# Swaps in a nanobody directed at a Streptomyces LuxR-type domain

The starting design was a 116-residue nanobody (VHH) that took up no reliably predicted position on its target, an HTH LuxR-type domain-containing protein from Streptomyces. Every structure, and every gain, loss or tie in binding, was computed rather than measured.

Target sequence: MAAGDAVITPGLTRALIDAVRQQRTTHPLHQASGLDTLTGREHDVLIAAASGWSNAEIAERLSIAPTTVKTHVSNILAKIGARARVQAVAFAYESGLIRPAA

Starting nanobody: EVQLQASGGGLVQAGGSLRLSCAASRSISINYPYGWYRQAPGKQRELVASIFGISTTIYPDSVKGRFAISRDNAENTVYLQMNSLKPEDTAVYYCNTEINPGRDFWGQGTQVTVSS

Modelled complex:
């Protein structure tokens, strides 16, 4: 039933945050094609994905079709320059869109 | 360990308005759905309104255009403005947030009764 990068666990999320923080101490943050290029809907889809929801759960929670969720994820990836959902999750934490629960 | 307290219910005539409040014991991130459900006697609990992120609000057709959800992060509170109330809106209203998939927190209900 898995559909690619549908689910991010809290433990994986913490590891991604640590990797991003390590990178930030080495390089200045550049956000020219970042968070502010997303529509409000794309913004909320990114939040949901980074919070660990599968595409099916996102579709349910946002009351949109699963194919629409896939389109939004694809558009988000293109807009932020990410090649995969994991990089989009890292972007969400790096940009401050999402804060770790702890 | 989030506690949610719903209030603002009562008796109102059809066509009237009520505003429900749901105060959280601590800040709830915009990253988590926050909203309202209702349950009438003998019926299943149903979603009434949900707010998420910076732009998403969800309403079933039965209340769309009549109910509006909003949140005040400074007060850790979510509101449900209910206008043009109908007897069919009579129910116990519950607030809810879902911190992770499968981890729901529910408040105590508040009764709304709409008379003809």
């Amino acid at each position: 039933m898995a559909a690619g990068d549908a689910v991010i666990t809290p433990g994986l999320t913490r590891a991604l945050i640590d990797a991003v923080r390590q990178q930030r101490t080495t390089h200045p943050l550049h956000q020219a094609s970042g968070l502010d290029t997303l529509t409000g809907r794309e913004h909320d889809v990114l939040i949901a994905a980074a919070s660990g929801w599968s595409n099916a759960e996102i579709a349910e929670r946002l009351s949109i079709a699963p194919t629409t969720v896939k389109t939004h994820v694809s558009n988000i990836l293109a807009k932020i320059g990410a090649r995969a959902r994991v990089q989009a999750v890292a972007f969400a934490y790096e940009s401050g869109l999402i804060r770790p629960a702890a | 360990e989030v506690q949610l307290q719903a209030s603002g219910g009562g008796l109102v005539q059809a066509g009237g308005s009520l505003r429900l409040s749901c105060a959280a014991s601590r800040s709830i991130s915009i990253n988590y759905p926050y909203g309202w459900y209702r349950q009438a006697p003998g019926k299943q609990r149903e979603l009434v309104a949900s707010i998420f992120g910076i732009s998403t609000t969800i309403y079933p057709d039965s209340v769309k255009g009549r109910f509006a959800i909003s949140r005040d992060n400074a007060e850790n509170t979510v509101y449900l403005q209910m206008n043009s109330l109908k007897p069919e809106d009579t129910a116990v209203y519950y607030c809810n947030t879902e911190i992770n998939p499968g981890r729901d927190f529910w408040g105590q209900g508040t009764q709304v009764t709409v008379s003809s």

Residues were numbered sequentially along each chain, without an antibody numbering scheme.

## Ile30Arg/Ser55Asp/Thr56Ser/Pro101Ser

In terms of predicted binding, Ile30Arg/Ser55Asp/Thr56Ser/Pro101Ser made the nanobody inferior to the starting design. The swaps made all three CDR loops more polar, but neither design had a dependable placement, so contacts could not explain the decline.

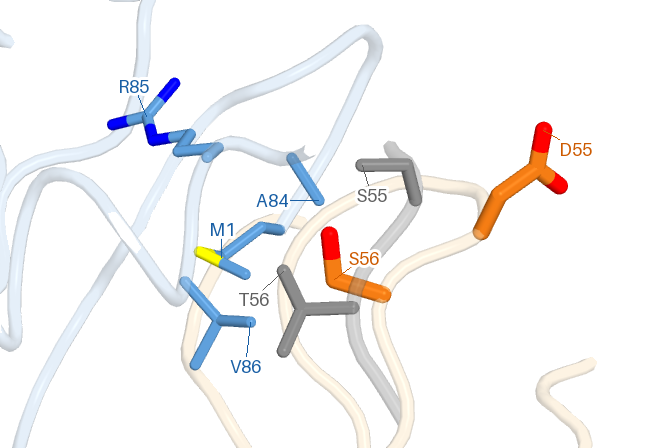
Binder swaps Thr56Ser and Ser55Asp with target Met1, Ala84, Arg85 and Val86, the old binder overlaid on the new pose (old side chains gray, new ones orange, target residues blue). Here and below, any dashes link polar atoms that lie close in one sampled model; the text follows the consensus of the predictions, so the two can differ.

## Tyr32Phe/Phe52Asn/Ile54Tyr/Ser55His

In the Tyr32Phe/Phe52Asn/Ile54Tyr/Ser55His mutant, the modelled interaction with the target was weakened. CDR1 lost a hydroxyl and CDR2 exchanged hydrophobic side chains for more polar ones. The binding mode stayed unresolved and offered no explanation, and the starting design was retained.

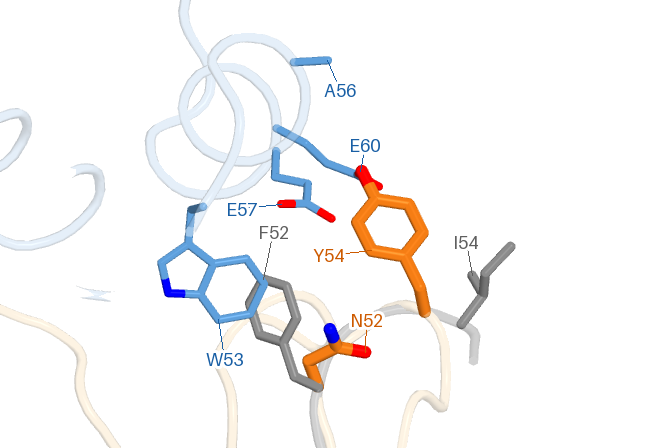
Binder swaps Ile54Tyr and Phe52Asn with target Trp53, Ala56, Glu57 and Glu60, the old binder overlaid on the new pose.

## Ser29Glu/Tyr34Phe

Once Ser29Glu/Tyr34Phe was made, the binder was expected to grip the target more tightly than the starting design, and both CDR1 swaps were carried forward. A defined pose emerged, with CDR2 lying against target Asp44, Ile47, Ala48 and Leu62.

Binder Glu29 just grazed target Arg99, and Phe34 made no lasting contact. Charge attraction from the glutamate or a change in loop shape from the phenylalanine may have helped, but the two were not separated.

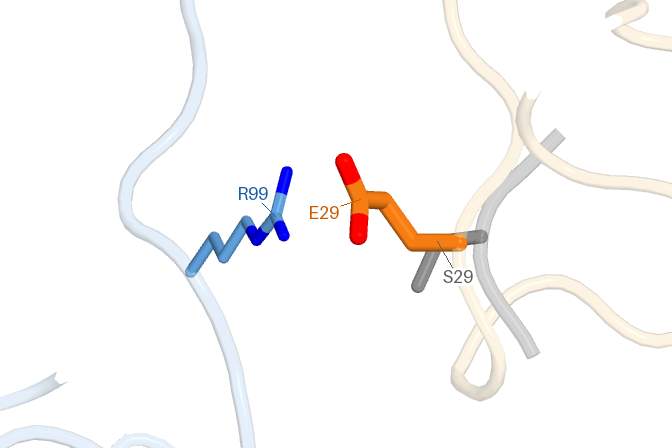
Binder swap Ser29Glu with target Arg99.

## Gly53Ser

The binder was modified through Gly53Ser, and its predicted affinity fell sharply from that of the best design so far. Binder Gly53, in CDR2, had brushed target Asp44 and Ile47; with serine, the pose became uncertain. Glycine has no side chain and tolerates unusual backbone angles, so even serine may have crowded the target or strained the loop.

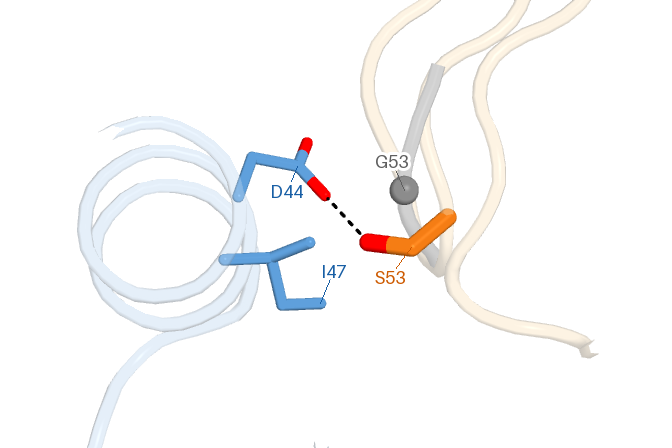
Binder swap Gly53Ser with target Asp44 and Ile47.

## Glu29Asn/Asn31Ser/Phe52Thr/Ile58Val

Next to the best design so far, the Glu29Asn/Asn31Ser/Phe52Thr/Ile58Val mutant was predicted to bind far worse. Binder Asn31 had hydrogen-bonded to target Ser51, Phe52 had covered target Asp44, Ile47, Ala48 and Leu62, and Ile58 had rested on target Leu62 and Ser63. Shrinking these side chains and removing the charge near target Arg99 left no settled pose, perhaps because too little surface remained in contact.

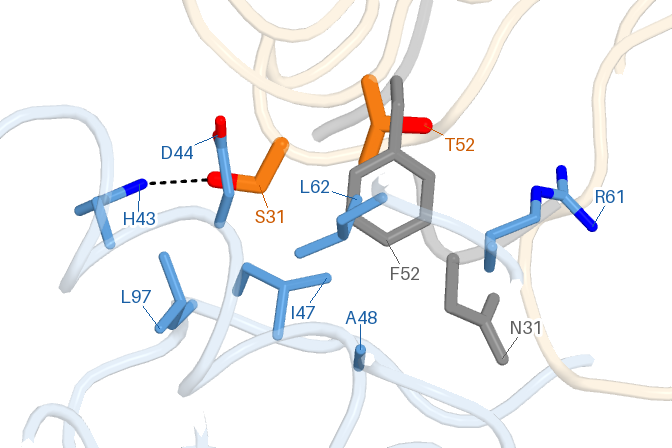
Binder swaps Phe52Thr and Asn31Ser with target His43, Asp44, Ile47, Ala48, Arg61, Leu62 and Leu97.

## Ser55Gly/Glu98Tyr

Ser55Gly/Glu98Tyr presumably made the binder far inferior to the best design so far at binding the target. Binder Ser55 had hydrogen-bonded to target Asp44 and the backbone of target Gly40, while Glu98, in CDR3, had formed a salt bridge with target Arg61. The hydroxyl and the charge were removed together, so the loss of a defined pose could not be assigned to either.

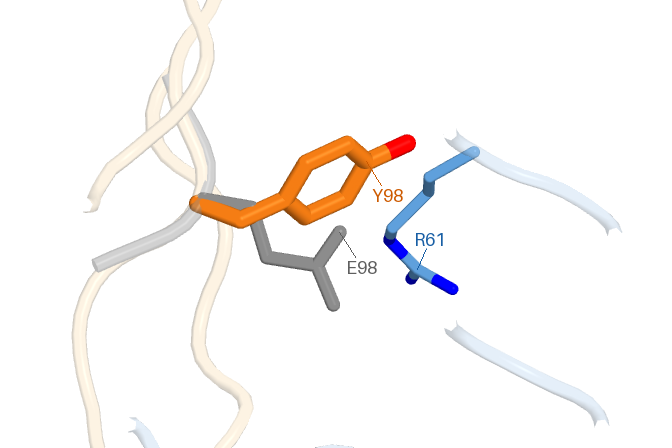
Binder swap Glu98Tyr with target Arg61, the mutant overlaid on the earlier pose.

## Gly53Leu/Ile54Gly

In the Gly53Leu/Ile54Gly mutant, the computed interaction was greatly weakened relative to the best design so far. Binder Ile54 had leaned on target His43 and hydrogen-bonded through its backbone to target Asp44. Removing its side chain while adding bulk at binder position 53 probably distorted the CDR2 turn, and the placement became unreliable.

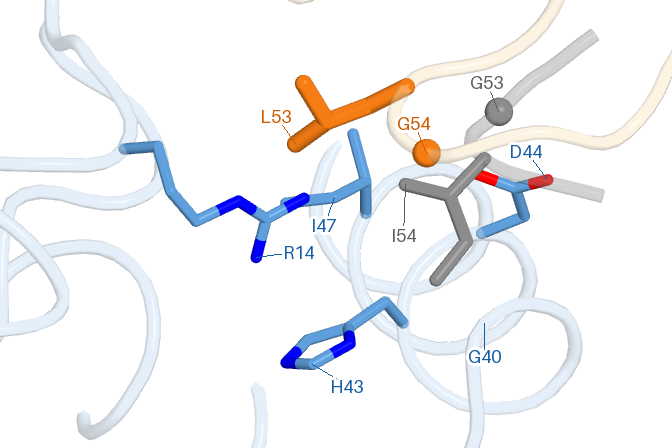
Binder swaps Ile54Gly and Gly53Leu with target Arg14, Gly40, His43, Asp44 and Ile47.

## Glu29Ala/Phe52Met/Thr56Val/Pro101Ile

With Glu29Ala/Phe52Met/Thr56Val/Pro101Ile, the binder was expected to hold the target much more loosely than the best design so far. Binder Thr56 had hydrogen-bonded to target Asp44 through both backbone and side chain, and valine has a similar shape but no hydroxyl. The binder also lost its Phe52 ring, its charge near target Arg99 and the proline that had met target Trp53. Any of these could have unsettled the pose.

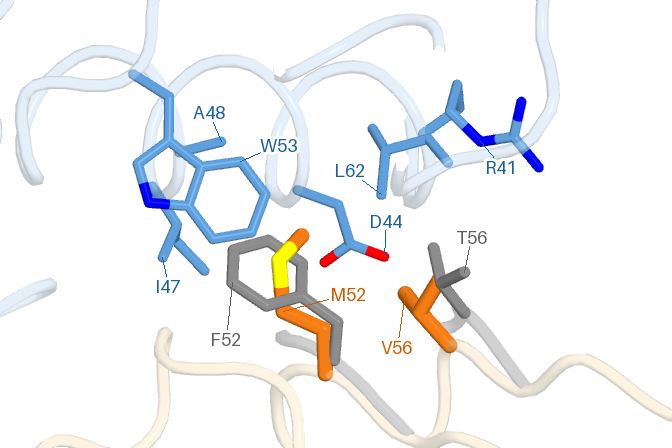
Binder swaps Phe52Met and Thr56Val with target Arg41, Asp44, Ile47, Ala48, Trp53 and Leu62, the mutant overlaid on the earlier pose.

## Pro33Glu/Phe52Leu/Ile54Gly/Ser55Asn

Pro33Glu/Phe52Leu/Ile54Gly/Ser55Asn lowered the predicted affinity steeply from that of the best design so far. Binder Pro33 had lain against target Trp53, and glutamate put a charge in that nonpolar spot. The other swaps altered the CDR2 residues gathered around target Asp44. No clear pose remained to show which mattered most.

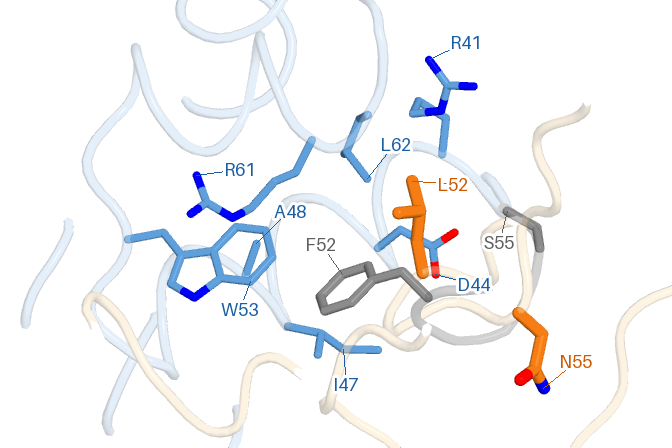
Binder swaps Phe52Leu and Ser55Asn with target Arg41, Asp44, Ile47, Ala48, Trp53, Arg61 and Leu62, the mutant overlaid on the earlier pose.

## Gly53Ser/Ser55Asp

Compared with the best design so far, the Gly53Ser/Ser55Asp mutant bound far worse in the prediction, with no stable placement. Aspartate at binder position 55 replaced a hydrogen-bond donor to target Asp44 with a like charge, which would ordinarily repel. Gly53Ser had caused a large decline alone, however, so the aspartate's share was unknown.

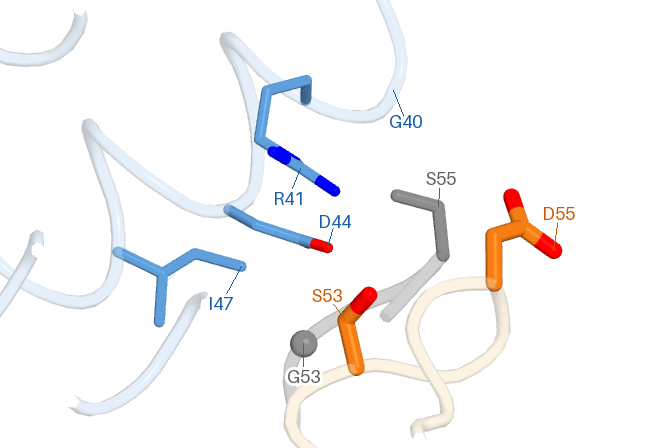
Binder swaps Ser55Asp and Gly53Ser with target Gly40, Arg41, Asp44 and Ile47, the mutant overlaid on the earlier pose.

## Gly53His/Ile54Lys

In terms of modelled binding, Gly53His/Ile54Lys left the binder far inferior to the best design so far. The binder gave up the isoleucine resting on target His43, and the pose became indeterminate. Any attraction between lysine and target Asp44 apparently failed to offset that loss and a bulky ring in place of glycine.

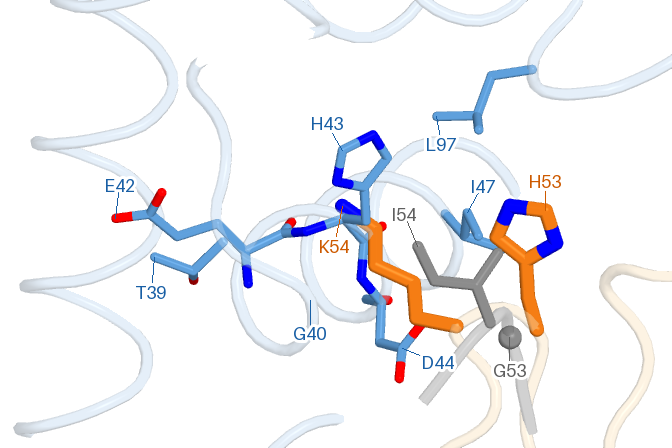
Binder swaps Gly53His and Ile54Lys with target Thr39, Gly40, Glu42, His43, Asp44, Ile47 and Leu97, the mutant overlaid on the earlier pose.

## Glu29Tyr/Gly53Ala

In the Glu29Tyr/Gly53Ala mutant, the predicted interaction was much weaker than in the best design so far, and the pose was no longer defined. Alanine added only a methyl group beside target Asp44 and Ile47. The result fitted a need for glycine there, although the binder's charge near target Arg99 was lost too.

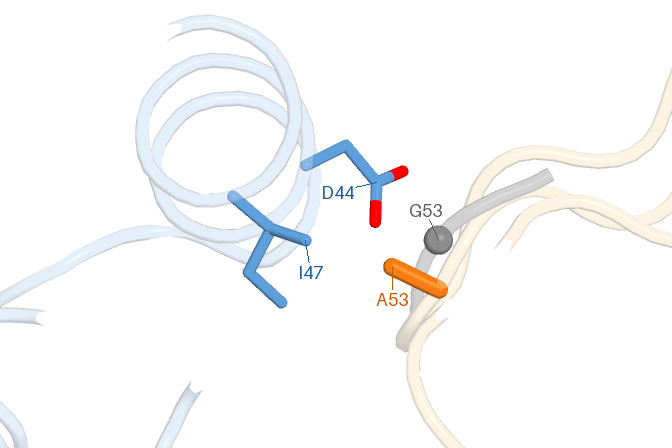
Binder swap Gly53Ala with target Asp44 and Ile47.

## Phe52Leu

Once Phe52Leu was made, the binder was expected to grip far more loosely than the best design so far. Binder Phe52 had spanned target Asp44, Ile47, Ala48 and Leu62, whereas leucine supported no dependable pose. Since leucine is also hydrophobic, this patch seemed to need the size and flat shape of the ring.

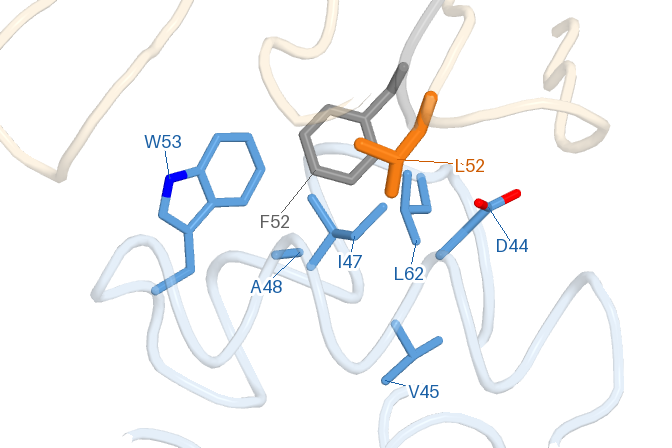
Binder swap Phe52Leu with target Asp44, Val45, Ile47, Ala48, Trp53 and Leu62.

## Pro33Leu

The binder was modified through Pro33Leu, and its predicted affinity rose greatly, making this the best design so far. In CDR1, proline had touched only target Trp53; leucine kept that contact and reached target Arg61. In CDR3, binder Asn100 gained a hydrogen bond to the backbone of target Ser51, and Pro101 came to rest on target Glu57. The longer nonpolar side chain probably filled the space beside the tryptophan better and helped seat CDR3.

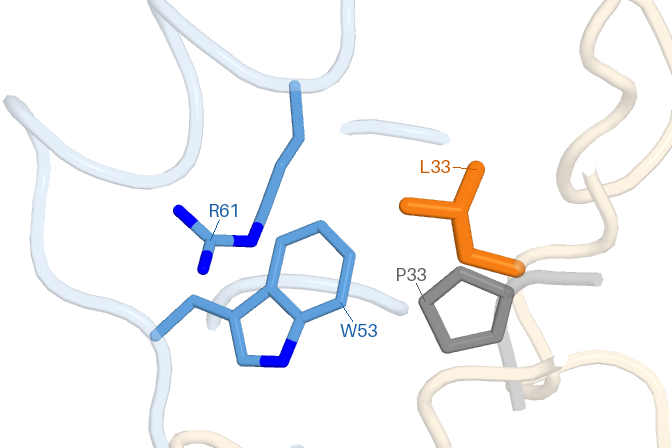
Binder swap Pro33Leu with target Trp53 and Arg61.

## Asn31Gly/Pro101Arg

Next to the best design so far, the Asn31Gly/Pro101Arg mutant was computed to bind worse. Binder Gly31 lost the asparagine's hydrogen bond to target Ser51 and only skimmed target Ile47, Ser51 and Ile98. Binder Pro101 had fitted against target Gly52, Trp53 and Glu57, whereas arginine made glancing contact with target Ser51, Gly52 and Trp53. Binder Asn100 also lost its hydrogen bond, suggesting that both loops had loosened.

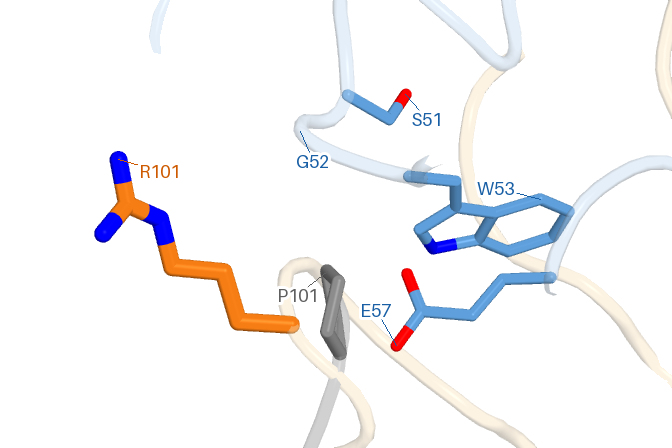
Binder swap Pro101Arg with target Ser51, Gly52, Trp53 and Glu57.

## Gly53Asn/Pro101Leu

Gly53Asn/Pro101Leu presumably made the binder far inferior to the best design so far in binding, and its placement became uncertain. The binder lost both the glycine beside target Asp44 and Ile47 and the rigid proline against target Gly52, Trp53 and Glu57. Judging from Gly53Ser, the glycine swap alone may have been enough.

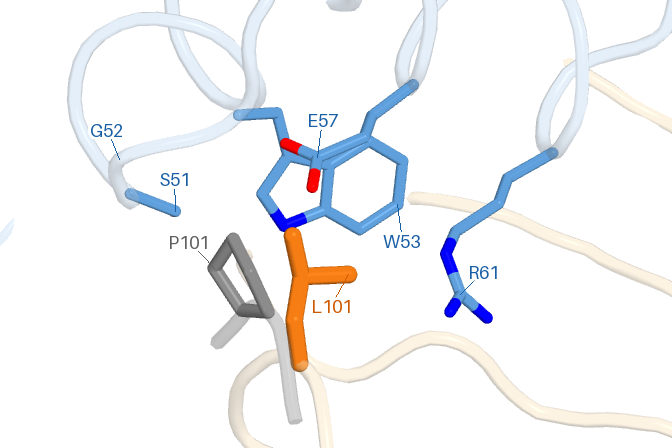
Binder swap Pro101Leu with target Ser51, Gly52, Trp53, Glu57 and Arg61.

## Ile58Thr/Glu98Phe/Asn100Thr/Arg103Gly

In the Ile58Thr/Glu98Phe/Asn100Thr/Arg103Gly mutant, the predicted interaction was strengthened over the best design so far, and all four swaps were carried forward. Binder Thr58 exchanged isoleucine's contact with target Leu62 and Ser63 for a hydrogen bond to the Leu62 backbone. Binder Phe98 gave up the salt bridge to target Arg61 but lay against both Arg61 and Trp53, partners well suited to an aromatic ring, while binder Asp104 took over the salt bridge.

Binder Thr100 hydrogen-bonded to target Trp53, where asparagine had engaged the Ser51 backbone. Binder position 103 made no persistent contact before or after, Pro101 left the target, and Thr56 settled against target Asp44. The rearranged CDR3 plausibly enclosed the tryptophan better, but no swap could be credited alone.

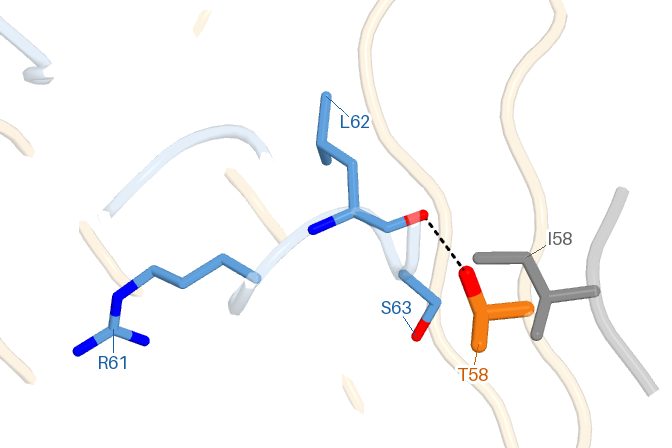
Binder swap Ile58Thr with target Arg61, Leu62 and Ser63.

## Glu29Ala/Ile30Lys/Ser55Asp/Thr58Leu

With Glu29Ala/Ile30Lys/Ser55Asp/Thr58Leu, the binder was expected to hold on much more loosely than the best design so far. Binder Glu29 had by then formed a salt bridge with target Arg99, and Ile30 had rested on target Ile47. The swaps removed that acid, put charges beside target Ile47 and Asp44, and deleted the hydroxyl bonded to the target Leu62 backbone. Any of these might explain why no clear pose survived.

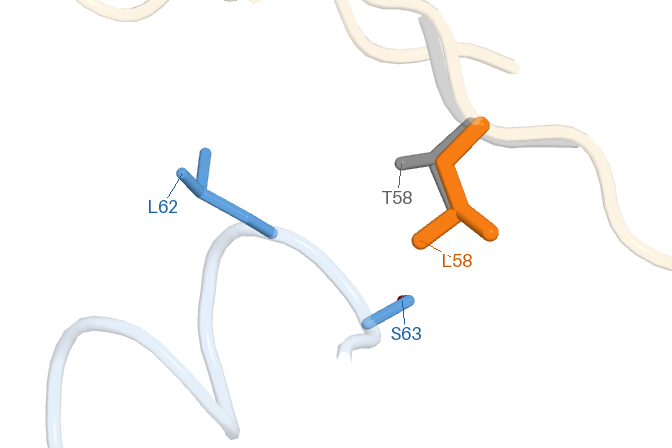
Binder swap Thr58Leu with target Leu62 and Ser63, the mutant overlaid on the earlier pose.

## Thr58Ile/Gly102Arg

The binder was modified through Thr58Ile/Gly102Arg, and its predicted affinity held about steady, so the best design so far was retained. Binder Ile58 traded the hydrogen bond for renewed contact with target Leu62 and Ser63, while position 102 stayed clear of the target. Binder Thr100 gained contact with target Gly52, and Thr56 lost its packing against target Asp44 and Leu62. These changes apparently balanced out, suggesting that Thr58 was not essential.

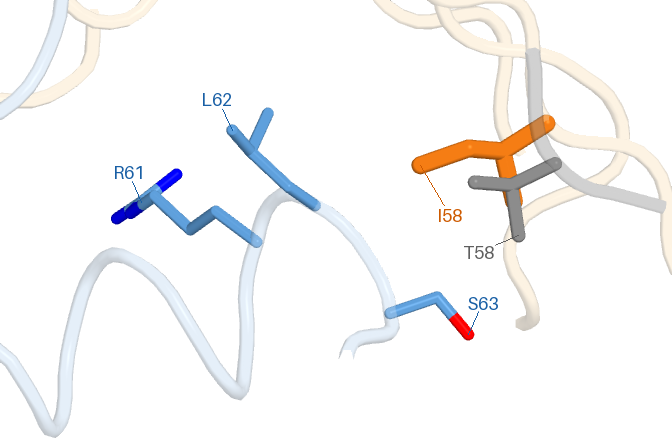
Binder swap Thr58Ile with target Arg61, Leu62 and Ser63.

## What the target wanted from a binder

The best design overall carried Ser29Glu/Pro33Leu/Tyr34Phe/Ile58Thr/Glu98Phe/Asn100Thr/Arg103Gly. It had a well-defined modelled interface and was predicted to bind far better than the starting design.

Final nanobody: EVQLQASGGGLVQAGGSLRLSCAASRSIEINYLFGWYRQAPGKQRELVASIFGISTTTYPDSVKGRFAISRDNAENTVYLQMNSLKPEDTAVYYCNTFITPGGDFWGQGTQVTVSS

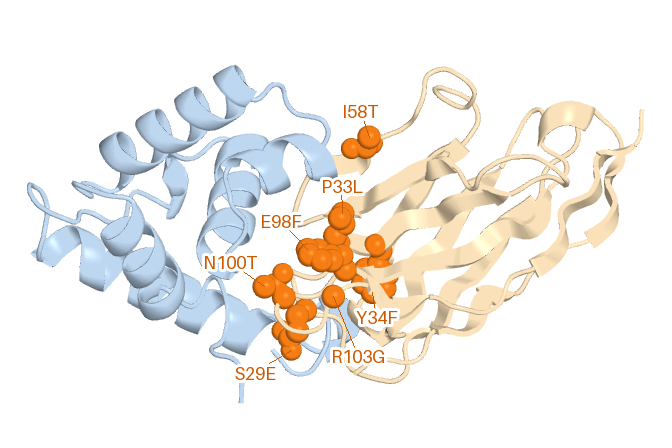
The whole final complex, with the target pale blue, the binder pale orange and side chains that differ from the start as orange spheres.

The predictions favored a CDR2 fitted closely to the target's helices. Binder Phe52 laid an aromatic ring across target Asp44, Ile47, Ala48, Trp53 and Leu62, beside a glycine at binder position 53. Binder Ile54 covered target His43, and its backbone joined the small hydroxyl residues Ser55 and Thr56 in hydrogen-bonding to target Asp44. Binder position 58 appeared to accept threonine or isoleucine.

Around target Trp53 and Arg61, the predictions favored nonpolar bulk, most clearly binder Leu33, accompanied by Phe98, a hydrogen bond from Thr100 and a salt bridge from Asp104. In CDR1, the preferred design placed an acid (Glu29) at target Arg99, a hydrophobe (Ile30) at target Ile47 and an amide (Asn31) at target Ser51.

The predictions argued most directly against adding a side chain at binder position 53 or replacing the Phe52 ring. Mutants that altered binder Asn31, Ile54, Ser55 or Thr56 also fared worse, although those swaps were only tested in combination.